Biochemist: Our target is a copper-binding protein from Gemmatimonadota, possibly just one domain of it, and our binder is a 78-residue minibinder.

Target: MKTTRLKVSGMTCGHCVSTVEKSLRNQRGVRNATVHLESGAAEVEYDESAVAPEQLIAAVEEEGYPATFDGPGA

Starting design: SSFFNHPRIKFKSKEPAIRALKNKIDILEEHPGEEEVVERAREILEIVQGITEEEFQRIKEPIQDFMPVVQEARARHQ

A model of the two together, with the target as the first chain:
Amino acid sequence: MKTTRLKVSGMTCGHCVSTVEKSLRNQRGVRNATVHLESGAAEVEYDESAVAPEQLIAAVEEEGYPATFDGPGA
Amino acid sequence: SSFFNHPRIKFKSKEPAIRALKNKIDILEEHPGEEEVVERAREILEIVQGITEEEFQRIKEPIQDFMPVVQEARARHQ
């Protein structure tokens, strides 16, 4: 298990947060995802042998929200 | 890391594609030197906004292939 933090752009409401959280949690190998609207941060706990971190970015971007790696998770 | 080939972005419908283009345009407008990419993104956005969902499903692959160009432009300014 690893944790990573994503910077997610374009989230303006609670519905956007729920959409991003669900898209991440639906990825195979993701144990948990928490999105913070105020900072635009997503903290993702995942199995690095089951999912590549780039797939986490793609999942968020497929919902229309640009995302980049912001660093290792807290 | 960001050095590997990024997974291809696959939009399920036109709405997230429109949202992605609008958000990427907003980001890139802050960066001088990316005016050509922004203009192309606006052209694609206008196309996607003007077509039906069924038409979008038939042409979405070229639209998805443009997204790495936008991602690369953003990466130049990080």
């Amino acid at each position: 298990m690893k944790t990573t933090r994503l910077k997610v752009s374009g989230m303006t409401c609670g519905h956007c947060v729920s959409t991003v959280e669900k898209s991440l949690r639906n990825q195979r190998g993701v144990r948990n995802a928490t999105v913070h609207l105020e900072s635009g941060a997503a903290e993702v706990e995942y199995d690095e042998s089951a999912v590549a971190p780039e797939q986490l970015i793609a999942a968020v971007e497929e919902e229309g929200y640009p995302a980049t790696f912001d660093g290792p998770g807290a | 890391s960001s050095f590997f080939n990024h997974p291809r972005i696959k939009f399920k419908s036109k709405e997230p594609a429109i949202r992605a283009l609008k958000n990427k345009i907003d980001i890139l407008e802050e960066h001088p030197g990316e005016e050509e990419v922004v203009e192309r993104a606006r052209e694609i956005l206008e196309i996607v906004q003007g077509i039906t969902e069924e038409e979008f499903q038939r042409i979405k692959e070229p639209i998805q292939d443009f997204m790495p160009v936008v991602q690369e432009a953003r990466a130049r300014h990080q």

What does the site look like?

Structural biologist: It spans an acidic helical stretch of the target, including E54, E61, E62 and E63, the following loop of G64, Y65 and P66, and neighbors such as S9 and T68. All structures and binding outcomes here are predictions, with no measured affinities behind them. Each step alters the template, our best design so far.

Biochemist: We begin with F to A at position 4 and A to L at position 20. F4 has no steady target contact; A20, in helix 1, touches target G64 and shares a backbone hydrogen bond with it. What would you expect for binding?

Structural biologist: Stronger binding is predicted, and both replacements carry forward. L20 keeps that bond and also packs against target E61, Y65 and P66, while A4 makes no lasting contact. Leucine plausibly fills space that alanine leaves empty, though this step cannot separate the two replacements.

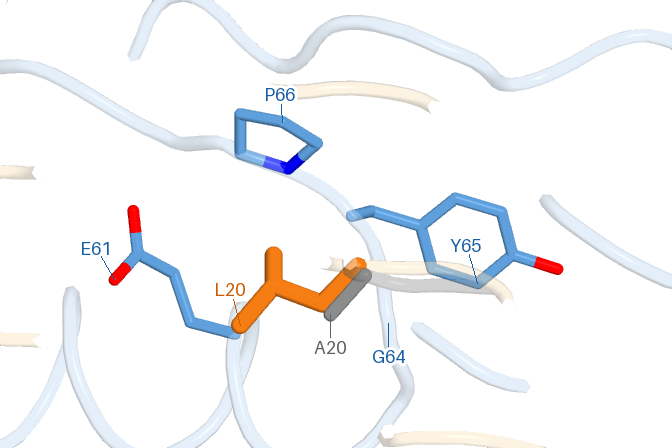
A to L at position 20 beside target E61, G64, Y65 and P66, with the old side chain gray, the new one orange and target residues blue. Only one of the repeated predictions is pictured each time, with dashes for its possible hydrogen bonds; the discussion ignores those that don't recur across predictions.

Biochemist: K24 forms a salt bridge with target E61 and rests against P66. Does K to H at position 24 leave less predicted affinity than the template has?

Structural biologist: No, far more is predicted, so H24 joins the template. It keeps the P66 contact and gives up the salt bridge. I infer that a compact ring suits this proline surface better than a flexible, charged chain.

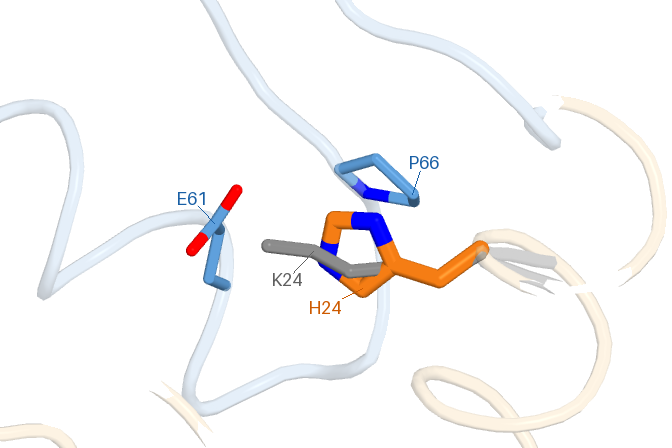
K to H at position 24, with target E61 and P66.

Biochemist: In helix 3, Q71 hydrogen-bonds to target E61. What's the likely effect of Q to R at position 71?

Structural biologist: Likely no real change, so Q71 stays. Arginine makes a salt bridge with E61, while binder Q78 loses a hydrogen bond to target T68. The added charge seems to bring no net benefit.

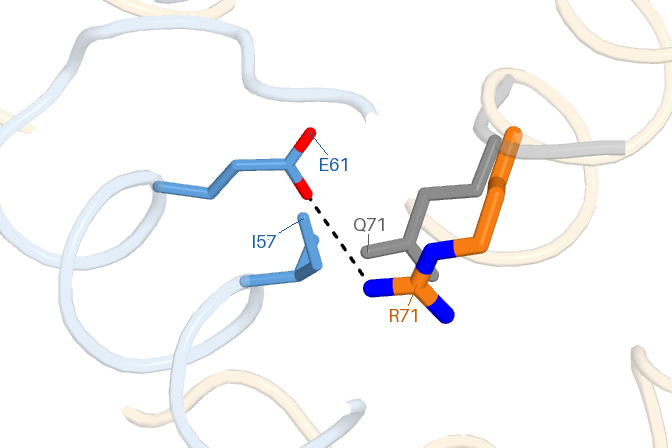
Q to R at position 71, with target I57 and E61.

Biochemist: H24 contacts target P66. Would H to Y at position 24 be expected to raise or lower binding?

Structural biologist: Raise it, most likely, and Y24 is kept. Tyrosine packs against P66 and E61 and hydrogen-bonds to E61, apparently combining a ring with a useful polar tip. Elsewhere, binder R74 gains a hydrogen bond to target S9 and contact with T68, though it nears the like-charged K7. Binder Q78 loses its bond to T68.

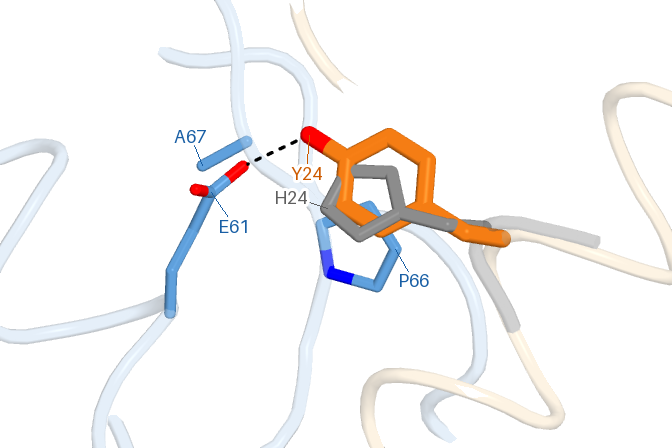
H to Y at position 24, with target E61, P66 and A67.

Biochemist: Loop residue H6 only grazes target E54. Suppose we introduce H to G at position 6. What happens?

Structural biologist: Probably little change, and the template stands. Glycine has no steady contact, and binder P7 loses touch with target A58. Neither contact seems to count for much.

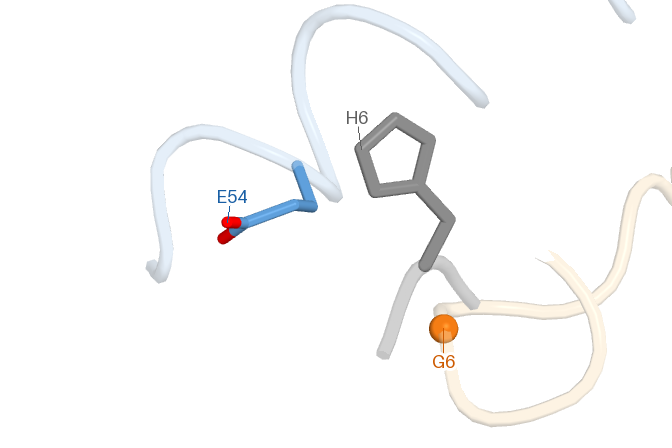
H to G at position 6, with target E54.

Biochemist: Take H to Y at position 6 with L to I at position 20. H6 brushes target E54, and L20 covers E61, G64, Y65 and P66. Is this variant predicted to bind less or more avidly?

Structural biologist: About equally, by prediction, so neither is adopted. Y6 packs against target E54 and I57. I20 keeps the backbone bond but misses Y65, and binder I9 loses contact with E61. Gains and losses may cancel, or all be minor.

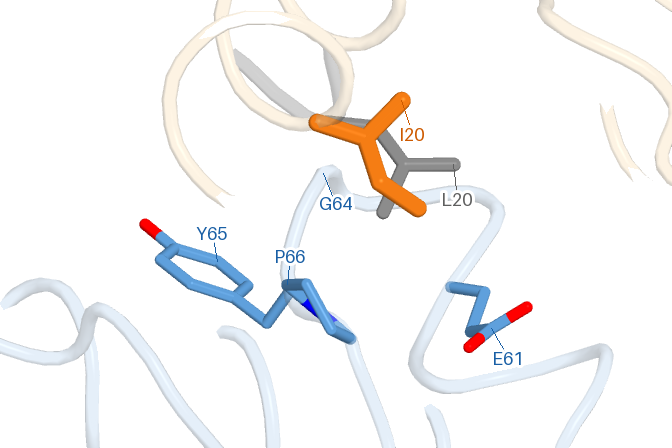
L to I at position 20, with target E61, G64, Y65 and P66.

Biochemist: Y24 touches target P66, and both it and Q71 hydrogen-bond to E61. What do you expect from Y to R at position 24 plus Q to R at position 71?

Structural biologist: I expect much weaker binding; the template stays. R24 salt-bridges to E61 and still touches P66, but R71 has no stable contact. Binder R74 trades its bond with target S9 for E61 and the A67 backbone. Since R71 alone was neutral earlier, I suspect the lost ring, although the combination could matter.

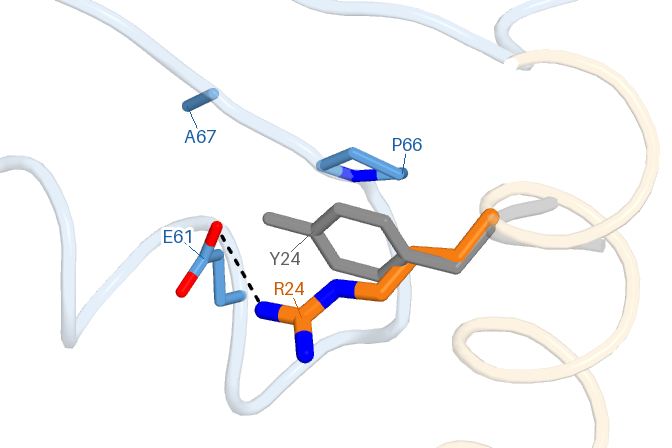
Y to R at position 24, with target E61, P66 and A67.

Biochemist: Consider A to F at position 4 with L to R at position 20. A4 is clear of the target, while L20 lies across its E61 and G64 to P66. Is the variant expected to retain less affinity?

Structural biologist: Yes, much less is predicted, and both are dropped. F4 makes no steady contact. R20 gains a salt bridge with E61 but loses Y65 and P66, and binder Q71 loses its bond to E61. Lost nonpolar packing is the likelier cause, though it is not isolated.

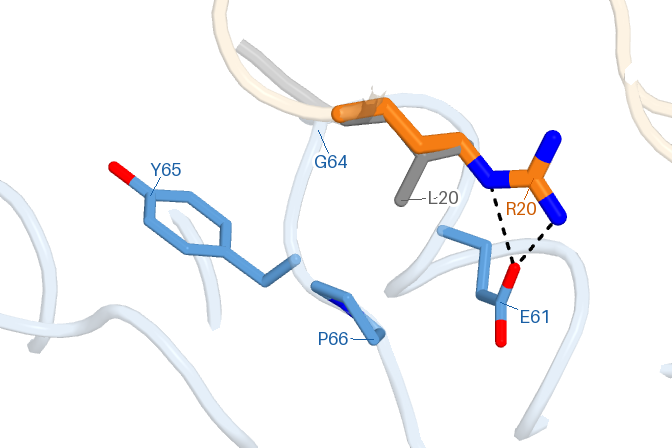
L to R at position 20, with target E61, G64, Y65 and P66.

Biochemist: Loop residue I9 sits against target E61 and E62. What's the likely effect of I to Q at position 9?

Structural biologist: Likely a large loss, so I9 remains. Glutamine keeps both contacts, reaches target A58 and hydrogen-bonds to E61, so the contacts alone don't explain it. Perhaps the carbon portions of these glutamates favor a hydrophobic partner, and a polar amide costs too much to strip of water.

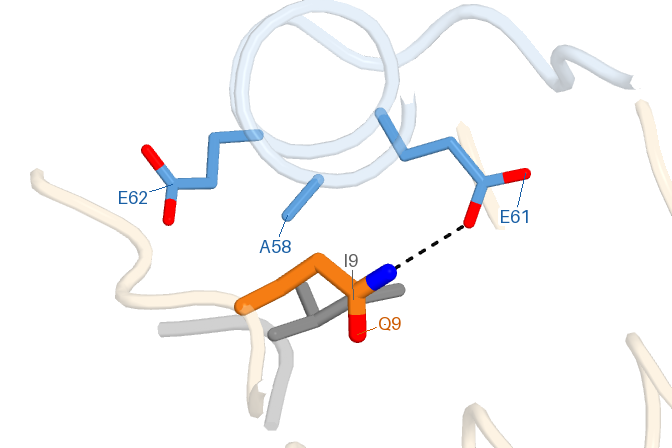
I to Q at position 9, with target A58, E61 and E62.

Biochemist: I9 meets those glutamates, and I27 in helix 1 meets target P66. Would I to R at position 9 with I to L at position 27 be expected to raise or lower binding?

Structural biologist: Most likely lower it sharply; neither is kept. R9 touches target A58, E61 and E62 and salt-bridges to E61, while L27 touches S9 and P66. Given the glutamine result, I suspect the polar residue at position 9.

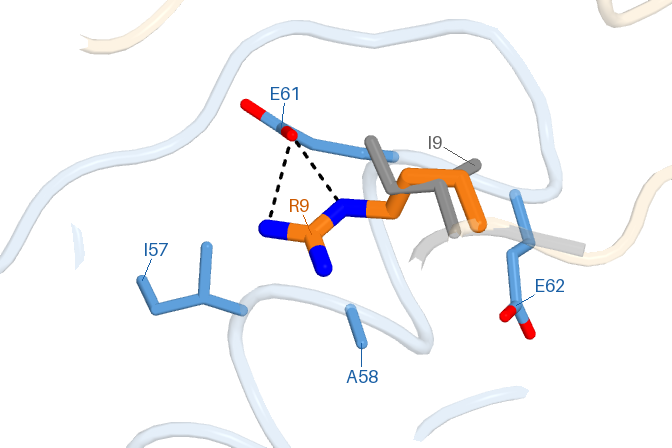
I to R at position 9, with target I57, A58, E61 and E62.

Biochemist: Suppose we make I to V at position 9, again beside target E61 and E62. What happens?

Structural biologist: Probably very little, and the template holds. Valine keeps both contacts, though binder P7 slips off target A58. A smaller hydrophobic group appears sufficient.

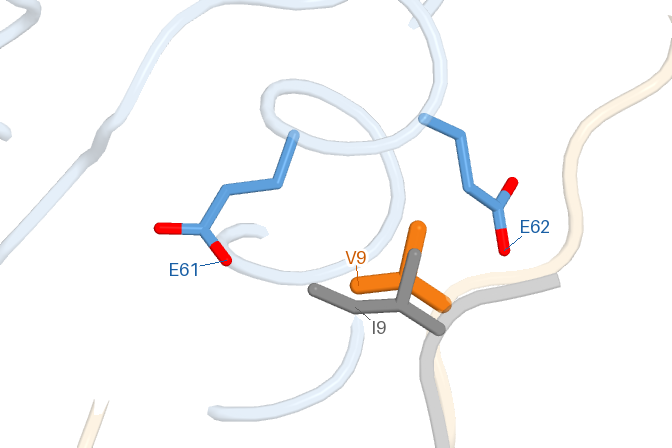
I to V at position 9, with target E61 and E62.

Biochemist: With I to L at position 9, against the same glutamates, is the modelled binding less or more avid?

Structural biologist: It is predicted to be equally avid, so isoleucine stays. Leucine contacts both and adds target A58. Hydrophobic character seems to matter more here than exact shape.

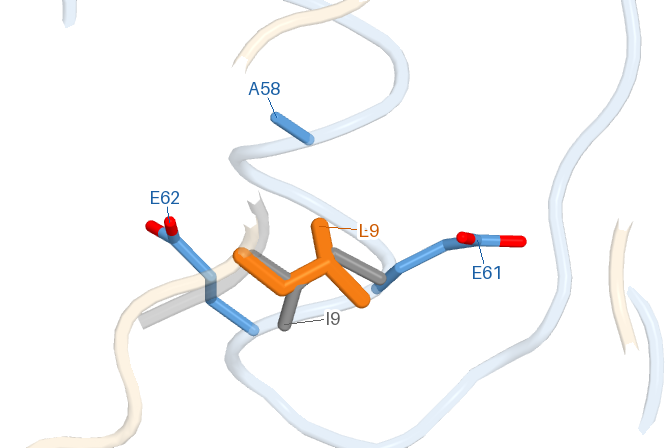
I to L at position 9, with target A58, E61 and E62.

Biochemist: Loop residue N5 has no lasting target contact. What would you expect from N to F at position 5?

Structural biologist: Probably no effect, and we keep N5. Phenylalanine reaches target A52, but that contact may be too peripheral to help.

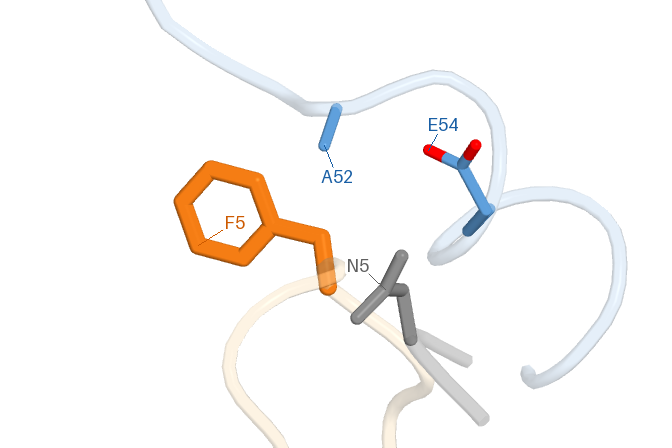
N to F at position 5, with target A52 and E54.

Biochemist: The backbone of K10 hydrogen-bonds to target E62. Does K to H at position 10 retain less predicted affinity?

Structural biologist: No, about the same is predicted, and K10 stays. Histidine makes the same backbone bond, which presumably depends little on the side chain.

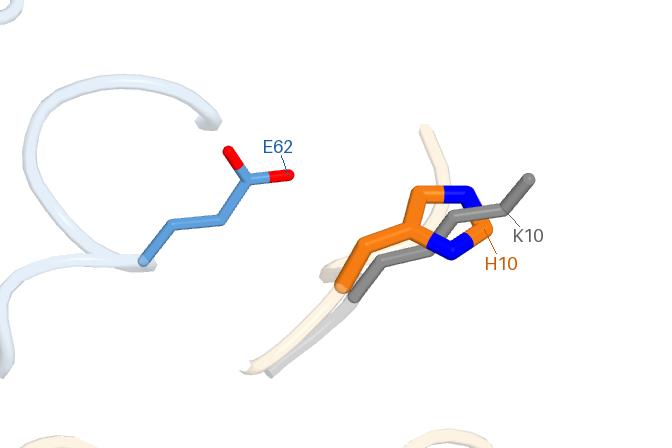
K to H at position 10, with target E62.

Biochemist: P7 rests on target E54, Q55 and A58, and L20 on E61 and G64 to P66. What's the likely effect of P to H at position 7 with L to K at position 20?

Structural biologist: Likely a severe loss, so the template is unchanged. The variant cannot be placed reliably on the target, leaving no contacts to interpret. Losing proline's rigidity, putting a charge in leucine's place, or both could be responsible.

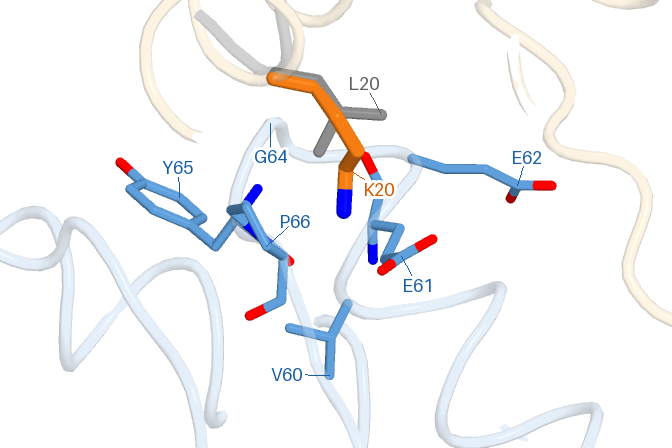
L to K at position 20, with the variant laid onto the earlier design's pose near target V60, E61, E62, G64, Y65 and P66.

Biochemist: Y24 and I27 both touch target P66, and Y24 also bonds to E61. Would Y to R at position 24 with I to T at position 27 be predicted to raise or lower binding?

Structural biologist: Lower it greatly, most likely, and both are discarded. R24 salt-bridges to E61, but neither new residue holds P66. Binder R74 also leaves target S9 and T68 for E61. Salt bridges seem a poor substitute for covering the proline, though I cannot divide the loss between the replacements.

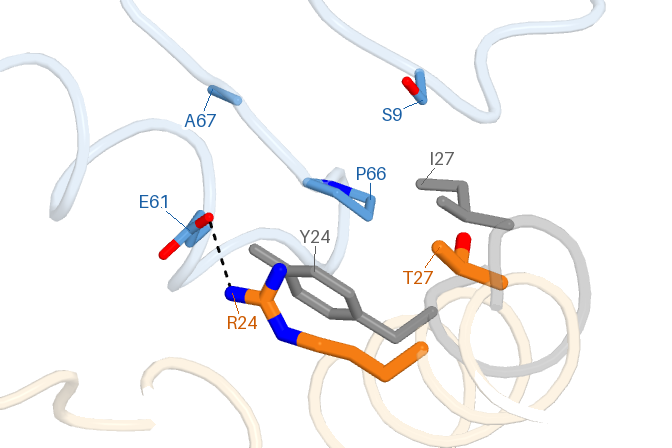
Y to R at position 24 and I to T at position 27, with target S9, E61, P66 and A67.

Biochemist: Suppose I to L at position 27 comes alone, where isoleucine contacts target P66. What happens?

Structural biologist: Probably little change, so I27 remains. Leucine keeps P66 and adds target S9. That tolerance points to R9 as the trouble in their earlier pairing.

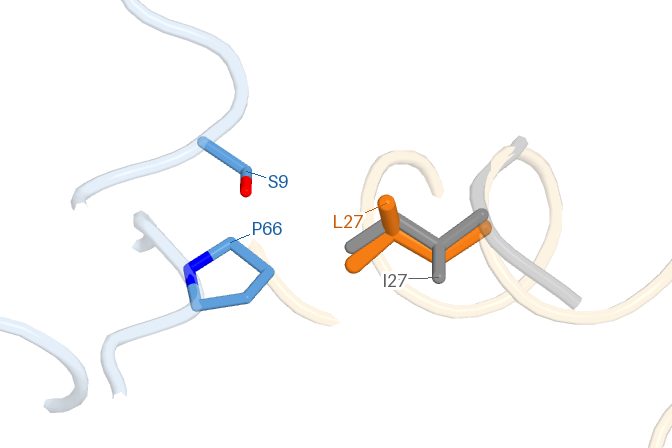
I to L at position 27, with target S9 and P66.

Biochemist: H6 skims target E54. With H to D at position 6, is the variant expected to bind less or more avidly?

Structural biologist: Equally avidly, as modelled, and the template stands. Aspartate makes no steady contact, and binder P7 loses target A58. This position seems too marginal for even a negative charge to matter.

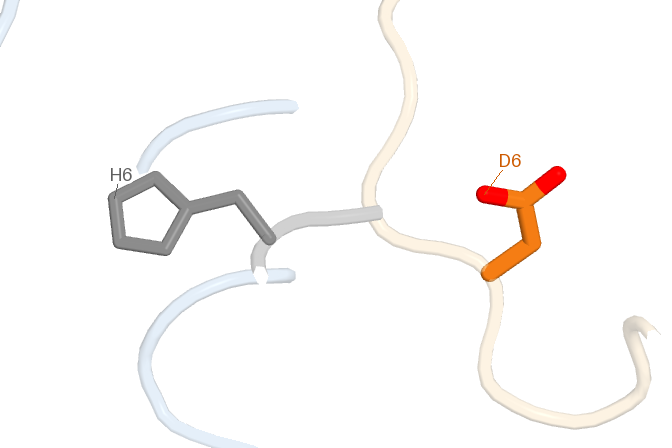
H to D at position 6, with the old binder laid onto the new pose and no target residue close enough to draw.

Biochemist: Which design is best overall?

Structural biologist: The one with F to A at position 4, A to L at position 20 and K to Y at position 24. Its interface is confidently modelled, and it is predicted to bind far better than the start.

Final design: SSFANHPRIKFKSKEPAIRLLKNYIDILEEHPGEEEVVERAREILEIVQGITEEEFQRIKEPIQDFMPVVQEARARHQ

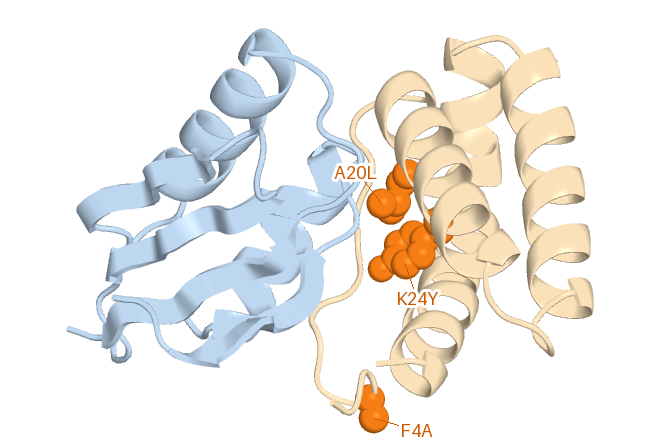
The final complex, with the target pale blue, the binder pale orange and side chains that differ from the start as orange spheres.

Biochemist: So what does this target want from a binder?

Structural biologist: The predictions favor nonpolar packing around its E61 and its G64 to P66 loop. On the binder, that means leucine or perhaps isoleucine at position 20, a ring at 24, preferably tyrosine, isoleucine or leucine at 27, and isoleucine, valine or leucine at 9.

Binder P7, P16, R19, N23, Q71 and R74 supply supporting contacts, though their individual importance is unsettled. Positions 5, 6 and 10 tolerate the replacements tried, and position 4 stays off the interface.

Avoid trading packing for charge just because the site is acidic. Glutamine at 9 and every variant introducing arginine or lysine at 9, 20 or 24 are predicted to bind much worse, even where a new bond to target E61 forms.